# Changes to an antibody Fv against a Xanthomonas cupin

The binder covers a surface of strands and loops on a cupin from Xanthomonas. This surface includes a short hydrophobic strand, a loop bearing aromatic side chains, scattered acidic and basic residues, and the C-terminal tail.

Target sequence: MSGAPRVLRARAFTGSRAWEALPVALLDGIGVRIHWTDQPYVWHVNDGQEVFVVLDGQVQMRWRVHGVEQAALLQAGDLFHAPEGTEHVAHPQGPARVLVVERDGSP

Starting antibody Fv: VH: QVQLQQWGAGLLKPSETLSLTCAVYGGSMPPYRWSWIRQPPGKGLEWIGEILHGQFIDYNPSLKSRVTMSVDTSKNQFSLKVSSVTAADTAVYFCARARPKRRYFDVWGKGTTVTVSS VL: QSVLTQPPSASGTPGQRVSISCSGSSSNLRFYTVWWYQQLPGTAPKLLIFGNNKRPSGVPDRFSGSKSGTSASLAISGLRSEDEADYYCAAYDDNGNETVFGTGTKVTVL

A model of the two together, with the target as the first chain:
């Protein structure tokens, strides 16, 4: 099953809790995961790069530049690239599904 | 550097509630995960649970019905309670810090020995 | 409850290479990285390897890790008497949304 090609339908994925992950692949150390969420995450700083893609729903991304908070509303199809050291937090606007691509670590 | 200091009662009778506290020095609790791990004498490590900002709490499914964790951000502390203890709860209990996404424990407390008498 | 399986013991003489296996399942090691802890007698565990094969600052390069599929391995080359300790693998497990530890391996230096 997990070794064969598969189609993953992000819009059909509903987690049992906010930020529940559906793992997609581990590509030479880069983790690819779909998350379902209807609750904000927490402000955090990554020790590596992250690409955050809204697959379904809407997400307000908030981040800080020299301590000053920035925000953008991400629609399905929009991406946020967080360089190493970016302090950020995602705020879904209702249920959302997002793809997270980053060097392997915890979900 | 961040250091963890832990304390609590070391000797309990069966059916009592185990209560341990871990204080964080040299850093703030957000945005990290705060965890408890135990090790029965001569046995391996068993993860008990972890808490992120008091918003995301995960417990070991086998212990979930008896375990409560909490955070007091104003005191820079987090706590563990295990209800209805038995001799099986005798162990060294460690608190630990993990990064929010990575979950590996990079800072550990020194451990608290808890003995449940018969 | 999920567990990662390790051999209970491993041994070698000084200078030899010792390997410790860690066997998991599709809910943990398939899609999540492994990390390893060294526990010297009477002490708290210490992070030895994270992200399958990365060493924190201060861990000598004679410690190395690898992972393939649902199996992982820790290797200690140039075995020294101070390496006598218990070693645990660990990973995230998405079936129970929990951290799981390996059963532990006692390394003896003969």
């Amino acid at each position: 099953m997990s070794g064969a090609p598969r189609v993953l339908r992000a819009r059909a994925f509903t987690g049992s809790r906010a930020w529940e992950a559906l793992p997609v692949a581990l590509l030479d150390g880069i983790g690819v995961r779909i998350h379902w969420t209807d609750q904000p995450y927490v402000w955090h700083v990554n020790d590596g790069q992250e690409v955050f893609v809204v697959l379904d729903g809407q997400v307000q991304m908030r981040w800080r530049v020299h301590g000053v908070e920035q925000a953008a509303l991400l629609q399905a199809g929009d991406l946020f690239h967080a360089p190493e050291g970016t302090e950020h937090v995602a705020h879904p606007q209702g249920p959302a599904r997002v793809l997270v691509v980053e060097r392997d670590g915890s979900p | 550097q961040v250091q963890l200091q832990q304390w609590g009662a070391g000797l309990l009778k069966p059916s009592e509630t185990l209560s341990l506290t871990c204080a964080v020095y040299g850093g703030s609790m957000p945005p990290y995960r705060w965890s408890w791990i135990r090790q029965p004498p001569g046995k391996g490590l068993e993860w008990i649970g972890e808490i992120l900002h008091g918003q995301f709490i995960d417990y070991n499914p086998s212990l979930k019905s008896r375990v409560t964790m909490s955070v007091d951000t104003s005191k820079n502390q987090f706590s563990l309670k295990v209800s209805s203890v038995t001799a099986a709860d005798t162990a060294v209990y460690f608190c630990a810090r993990a990064r929010p996404k990575r979950r590996y424990f990079d800072v550990w407390g020194k451990g608290t020995t808890v003995t449940v008498s018969s | 409850q999920s567990v990662l399986t390790q051999p209970p013991s491993a041994s070698g003489t000084p200078g030899q290479r010792v390997s410790i296996s860690c066997s998991g399942s599709s809910s943990n090691l398939r899609f999540y990285t492994v990390w390893w802890y060294q526990q010297l007698p009477g002490t708290a565990p210490k992070l030895l390897i994270f992200g399958n094969n990365k060493r924190p600052s201060g861990v000598p390069d004679r410690f190395s890790g690898s992972k393939s599929g649902t199996s992982a391995s820790l290797a200690i080359s140039g075995l020294r008497s101070e390496d006598e300790a218990d070693y645990y693998c660990a990973a995230y497990d998405d079936n129970g949304n929990e951290t799981v530890f390996g059963t532990g391996t006692k390394v003896t230096v003969l």

All structures and binding effects described here are computed predictions, with no experimental measurement behind them. Numbering is sequential along each chain and follows no antibody scheme. Each round is compared with the reference, the best design up to that point.

## Round 1

Light-chain p.Tyr32Leu ranks lower than the starting design, which remains the reference. In CDR-L1, Tyr32 only grazes target Pro23, yet the leucine variant cannot be placed reliably on the target. So faint a contact does not explain the loss.

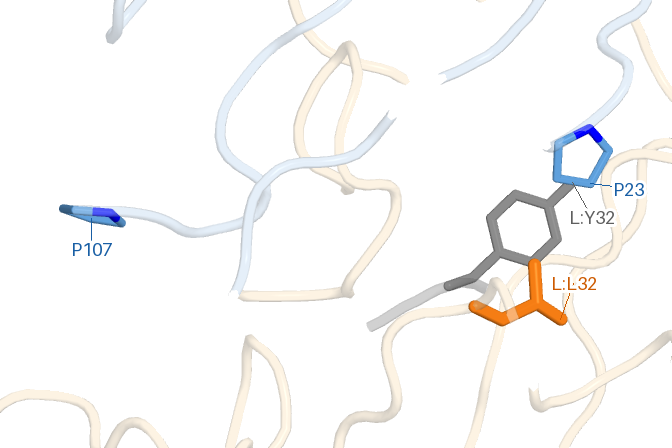
Light-chain p.Tyr32Leu with target Pro23 and Pro107, showing the old side chain in gray, the new in orange and target residues in blue. Dashes in these pictures mark polar contacts in a single prediction; the text counts only contacts that most of the models share.

## Round 2

Heavy-chain p.Tyr104Val is predicted to stabilize the complex and is carried forward. The CDR-H3 tyrosine has no lasting target contact, whereas valine rests against target Gly105, Ser106 and Pro107. Heavy-chain Arg99 also gains packing and a hydrogen bond to the Pro107 backbone. The smaller side chain may let the target's tail settle against the loop.

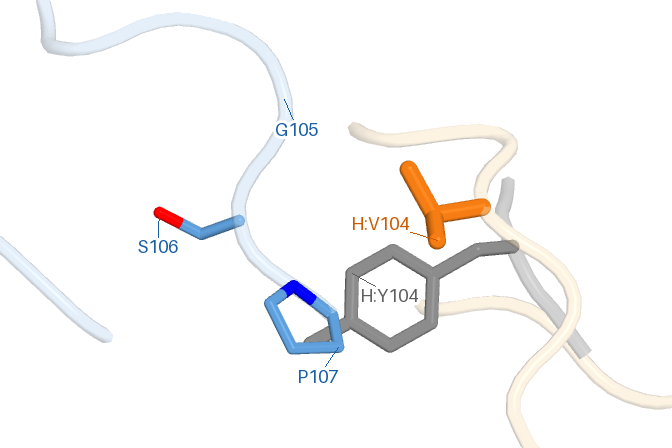
Heavy-chain p.Tyr104Val with target Gly105, Ser106 and Pro107.

## Round 3

Heavy-chain p.Asp58Arg + p.Lys101Val + p.Arg102Gln + light-chain p.Asn95Thr ranks far lower and is dropped. In the reference, heavy-chain Asp58 forms a salt bridge with target Arg17, Lys101 with target Glu50, and Arg102 with target Asp47 and Glu102. Light-chain Asn95 has no regular partner. The variant finds no dependable binding mode, plausibly because these charge pairs disappear together.

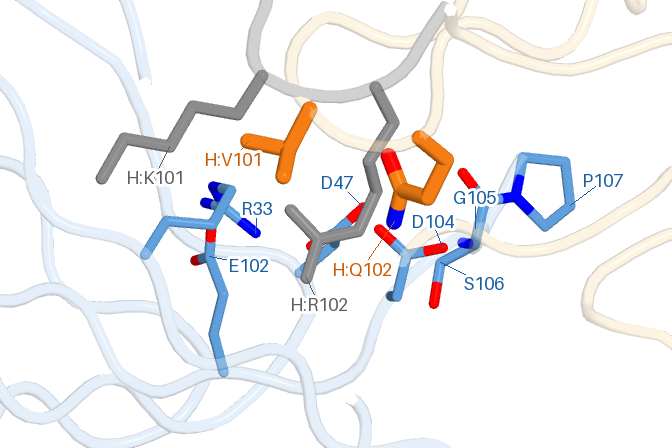
Heavy-chain p.Arg102Gln + p.Lys101Val, overlaid on the earlier pose, with target Arg33, Asp47 and Glu102.

## Round 4

Light-chain p.Asp94Tyr is superior by the score and joins the reference. The CDR-L3 aspartate hardly reaches target Pro23, while tyrosine lies against it. An aromatic ring probably suits the nonpolar proline better than a carboxylate does.

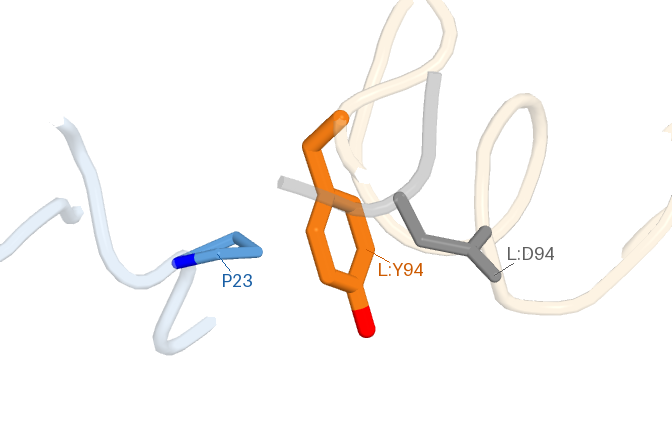
Light-chain p.Asp94Tyr with target Pro23.

## Round 5

Heavy-chain p.Pro100Gln + light-chain p.Tyr32Phe + p.Thr33Arg is predicted to destabilize the complex greatly, so the reference stays. Heavy-chain position 100 trades its backbone hydrogen bond to target Tyr41 for a bond to Asn46. Light-chain position 32 leaves target Pro23 and Arg33 for Leu26, Asp104 and Gly105, while light-chain position 33 gives up its hydrogen bonds to target Asp104 and reaches Ser106 and Pro107. The whole binder shifts, and no single change can be blamed.

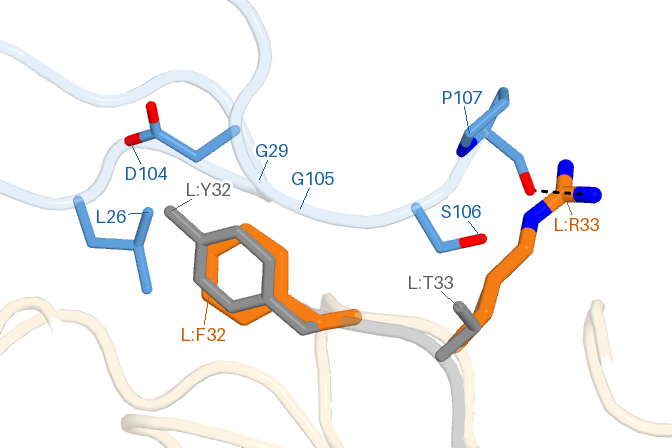
Light-chain p.Tyr32Phe + p.Thr33Arg, with the old binder overlaid on the new pose, beside target Leu26 and Asp104 to Pro107.

## Round 6

With heavy-chain p.Arg102Leu, the design ranks far lower and is discarded. This CDR-H3 arginine bridges target Asp47 and Glu102, donates a hydrogen bond to the Arg103 backbone and leans on Ser106. Leucine offers neither charge nor a side-chain donor, and the variant's placement is uncertain. The acidic site appears to need a positive partner.

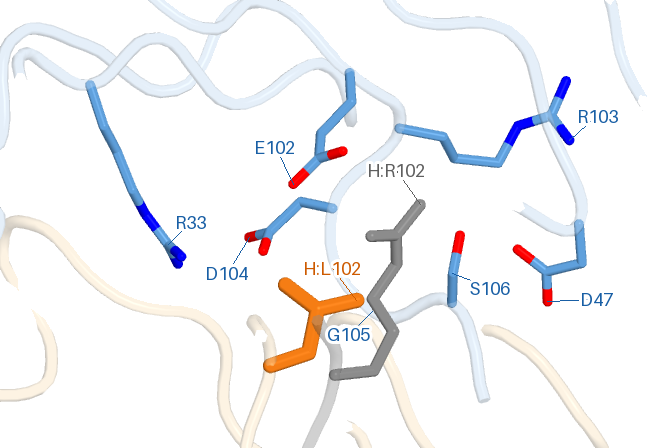
Heavy-chain p.Arg102Leu with target Asp47, Glu102, Arg103 and Ser106.

## Round 7

Light-chain p.Thr33Lys is far inferior by the score and is not kept. In CDR-L1, Thr33 fits against target Leu26 and Asp104, hydrogen bonding to the latter through both backbone and side chain. Lysine merely brushes target Pro107, the binder moves, and heavy-chain Arg102 loses its bridge to target Asp47. A short polar group seems to suit this spot better than a long cation, despite the nearby acid.

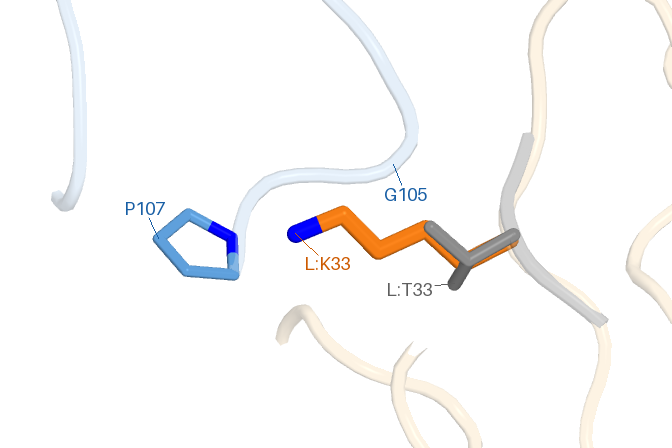
Light-chain p.Thr33Lys, with the old binder overlaid on the new pose, beside target Gly105 and Pro107.

## Round 8

Heavy-chain p.Pro100Phe + p.Arg102Asn + light-chain p.Phe31Trp + p.Tyr94Leu ranks lower, leaving the reference in place. Light-chain Trp31 keeps target Pro23 to Ala25 and adds Arg6, and light-chain Leu94 still meets Pro23. Heavy-chain Phe100 contacts target His44 but loses the bond to Tyr41. Heavy-chain Asn102 bonds to the target Ser106 backbone but forfeits both salt bridges, which may outweigh the added packing.

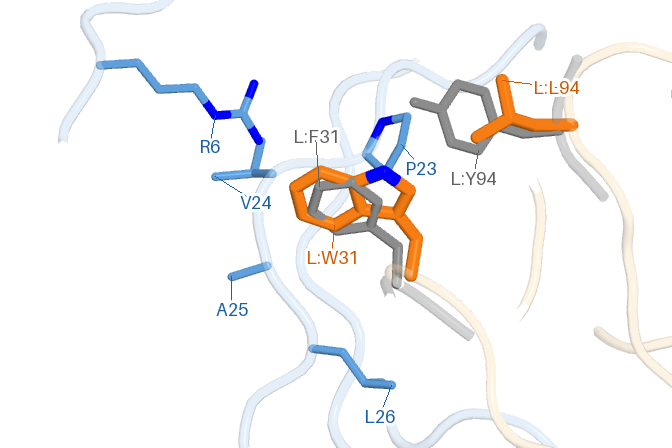
Light-chain p.Phe31Trp + p.Tyr94Leu with target Arg6 and Pro23 to Leu26.

## Round 9

Heavy-chain p.Pro31Asn + p.His53Glu + p.Arg99Lys + light-chain p.Arg30Glu ranks about level with the reference, which stays. In the heavy chain, Asn31 contacts target Trp43 as well as His44, Glu53 keeps target Val42, and Lys99 preserves the bridge to target Asp47. Light-chain Glu30 removes a positive charge near target Arg6 and meets Ser2. The effects may be small or may cancel.

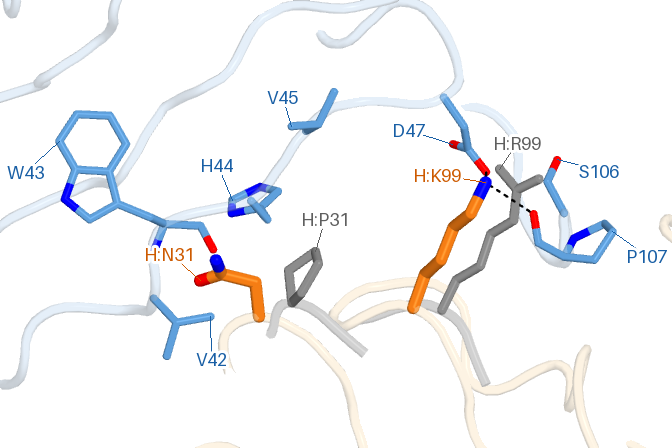
Heavy-chain p.Arg99Lys + p.Pro31Asn with target Trp43, His44, Asp47 and Pro107.

## Round 10

For heavy-chain p.Arg99Asn + light-chain p.Tyr32Phe + p.Asn97Asp, the prediction is a strongly destabilized complex, and the set is dropped. In the reference, heavy-chain Arg99 pairs with target Asp47, light-chain Tyr32 covers target Pro23 and Arg33, and light-chain Asn97 hydrogen bonds to target Arg17. The variant has no trustworthy pose. Losing the arginine's charge is one possible cause, but it is not isolated.

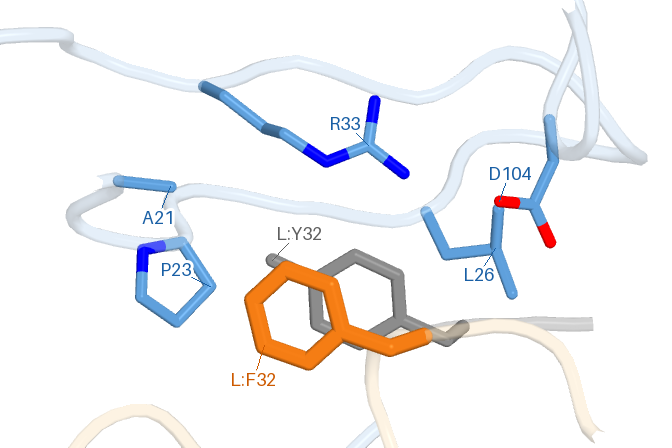
Light-chain p.Tyr32Phe with target Pro23, Leu26, Arg33 and Asp104.

## Round 11

Heavy-chain p.Arg102Asp + light-chain p.Phe31Leu + p.Thr33Tyr ranks far lower and is rejected. No clear pose emerges. In the reference geometry, heavy-chain Asp102 would face like charges at target Asp47 and Glu102. Light-chain Leu31 would offer less surface to target Pro23 to Ala25, and light-chain Tyr33 could crowd target Leu26 and Asp104.

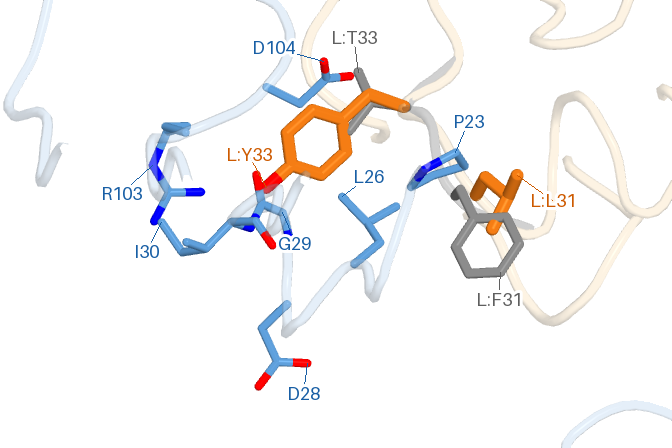
Light-chain p.Thr33Tyr + p.Phe31Leu, overlaid on the earlier pose, with target Pro23, Leu26 and Asp104.

## Round 12

Heavy-chain p.Pro31Asn + p.Gln55Arg + p.Pro100Val ranks higher and becomes the reference. In CDR-H1, position 31 moves from target His44 to Val45, hydrogen bonding to its backbone. In CDR-H2, Gln55 only skims target Pro40, whereas arginine bonds to that backbone and contacts Val42. In CDR-H3, Val100 exchanges a backbone hydrogen bond for packing against target Tyr41 and His44. The new bonds and packing may both help, and the credit belongs to the set.

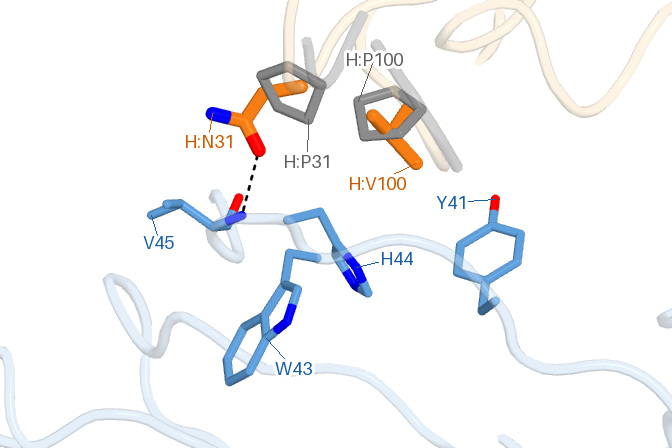
Heavy-chain p.Pro31Asn + p.Pro100Val with target Tyr41, Trp43, His44 and Val45.

## Round 13

Heavy-chain p.Arg33Phe is roughly equivalent by the score and is not adopted. The CDR-H1 arginine's hydrogen bond to target Tyr41 gives way to a glancing contact. Heavy-chain Lys101 and Arg102 gain hydrogen bonds to target His44 and Ser106 respectively, which may compensate.

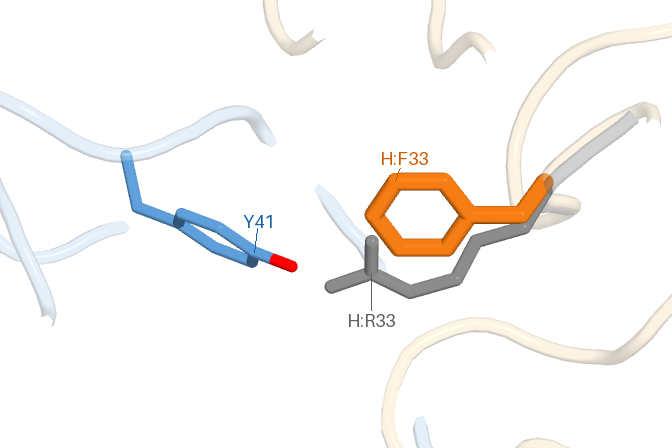
Heavy-chain p.Arg33Phe with target Tyr41.

## Round 14

Heavy-chain p.Arg99Lys + light-chain p.Arg30Glu + p.Asn95Ile leaves the ranking essentially unchanged, and the reference stands. Like arginine, heavy-chain Lys99 pairs with target Asp47 and lies against Pro107, suggesting that either cation serves. Both before and after, light-chain position 30 is peripheral and position 95 has no persistent contact.

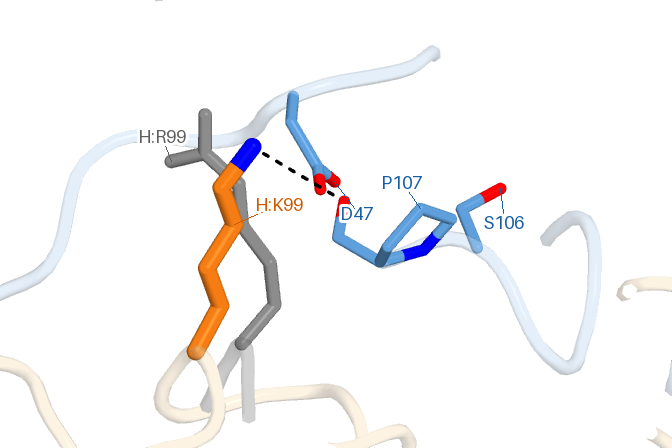
Heavy-chain p.Arg99Lys with target Asp47, Ser106 and Pro107.

## Round 15

Heavy-chain p.Leu52Asn + light-chain p.Thr33Ile + p.Phe50Met + p.Gly51Ser is far inferior by the score and is set aside. Heavy-chain Asn52 loses most of leucine's contact with target Tyr41 and Val42. Light-chain Ile33 and Ser51 both touch target Asp104, but the hydrogen bonds their predecessors make to target Asp104 and Gly105 vanish. Light-chain framework position 50 lets go of target Ser106 and Pro107. Any of these losses could contribute.

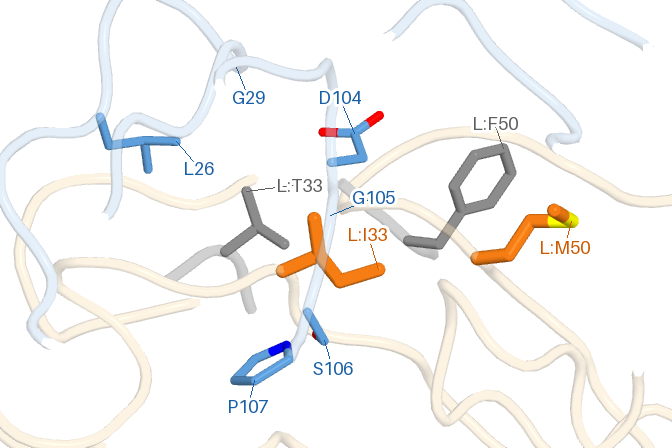
Light-chain p.Thr33Ile + p.Phe50Met with target Leu26 and Asp104 to Pro107.

## Round 16

Heavy-chain p.His53Glu + p.Arg102Lys + p.Asp106Pro + light-chain p.Arg30Glu is predicted to stabilize the complex and is retained. Heavy-chain Lys102 keeps the bridge to target Asp47 and the bond to the Arg103 backbone, though it loses Glu102. Heavy-chain Glu53 meets target Val42 more fully than histidine, heavy-chain Pro106 maintains contact with target Pro107, and light-chain Glu30 remains marginal. Heavy-chain Val100 gains a backbone hydrogen bond to target Tyr41, and Lys101 gains packing there. CDR-H3 may be better seated, but the responsible change is unknown.

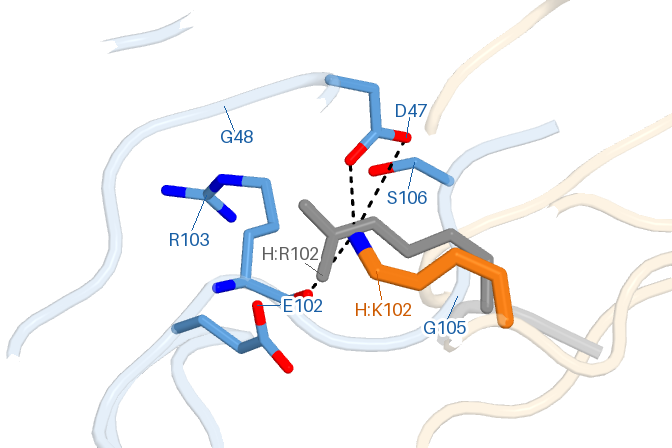
Heavy-chain p.Arg102Lys with target Asp47, Glu102, Arg103 and Ser106.

## The resulting design

The round 16 design is the best overall, ranking far higher than the start, with a confidently predicted interface. It carries heavy-chain p.Pro31Asn + p.His53Glu + p.Gln55Arg + p.Pro100Val + p.Arg102Lys + p.Tyr104Val + p.Asp106Pro + light-chain p.Arg30Glu + p.Asp94Tyr.

Final sequence: VH: QVQLQQWGAGLLKPSETLSLTCAVYGGSMPNYRWSWIRQPPGKGLEWIGEILEGRFIDYNPSLKSRVTMSVDTSKNQFSLKVSSVTAADTAVYFCARARVKKRVFPVWGKGTTVTVSS VL: QSVLTQPPSASGTPGQRVSISCSGSSSNLEFYTVWWYQQLPGTAPKLLIFGNNKRPSGVPDRFSGSKSGTSASLAISGLRSEDEADYYCAAYDYNGNETVFGTGTKVTVL

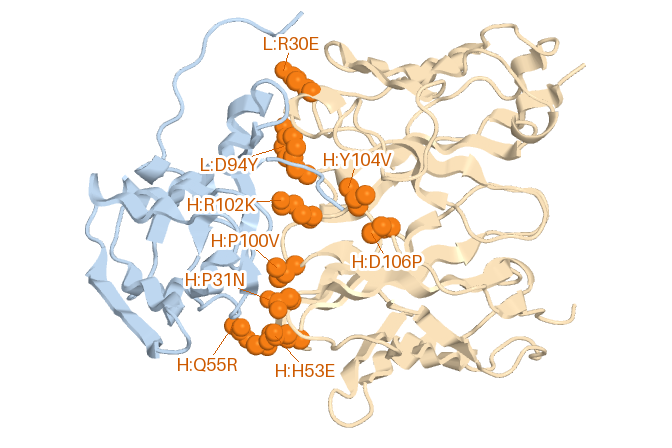
The whole final complex, with the target pale blue, the binder pale orange and side chains that differ from the start as orange spheres.

## What this target wants

The predictions favor a positively charged CDR-H3, with heavy-chain positions 99, 101 and 102 facing target Asp47, Glu50 and Glu102. The evidence is clearest at heavy-chain 102, where arginine and lysine both serve and every variant with a neutral or acidic residue ranks lower.

Single changes support a compact nonpolar residue at heavy-chain 104 against the target's tail and an aromatic one at light-chain 94 against target Pro23. They also support keeping light-chain Tyr32 and the small, hydrogen-bonding Thr33.

With less direct evidence, the predictions favor hydrophobic cover for target Tyr41 and its neighbors from heavy-chain Leu52, Phe56 and Val100, and for target Pro23 to Ala25 from light-chain Phe31. Polar groups at heavy-chain 31 and 55 add bonds to the target's backbone.

The models argue against removing the CDR-H3 positive charges, placing a long or nonpolar side chain at light-chain 33, and giving up salt bridges for extra packing.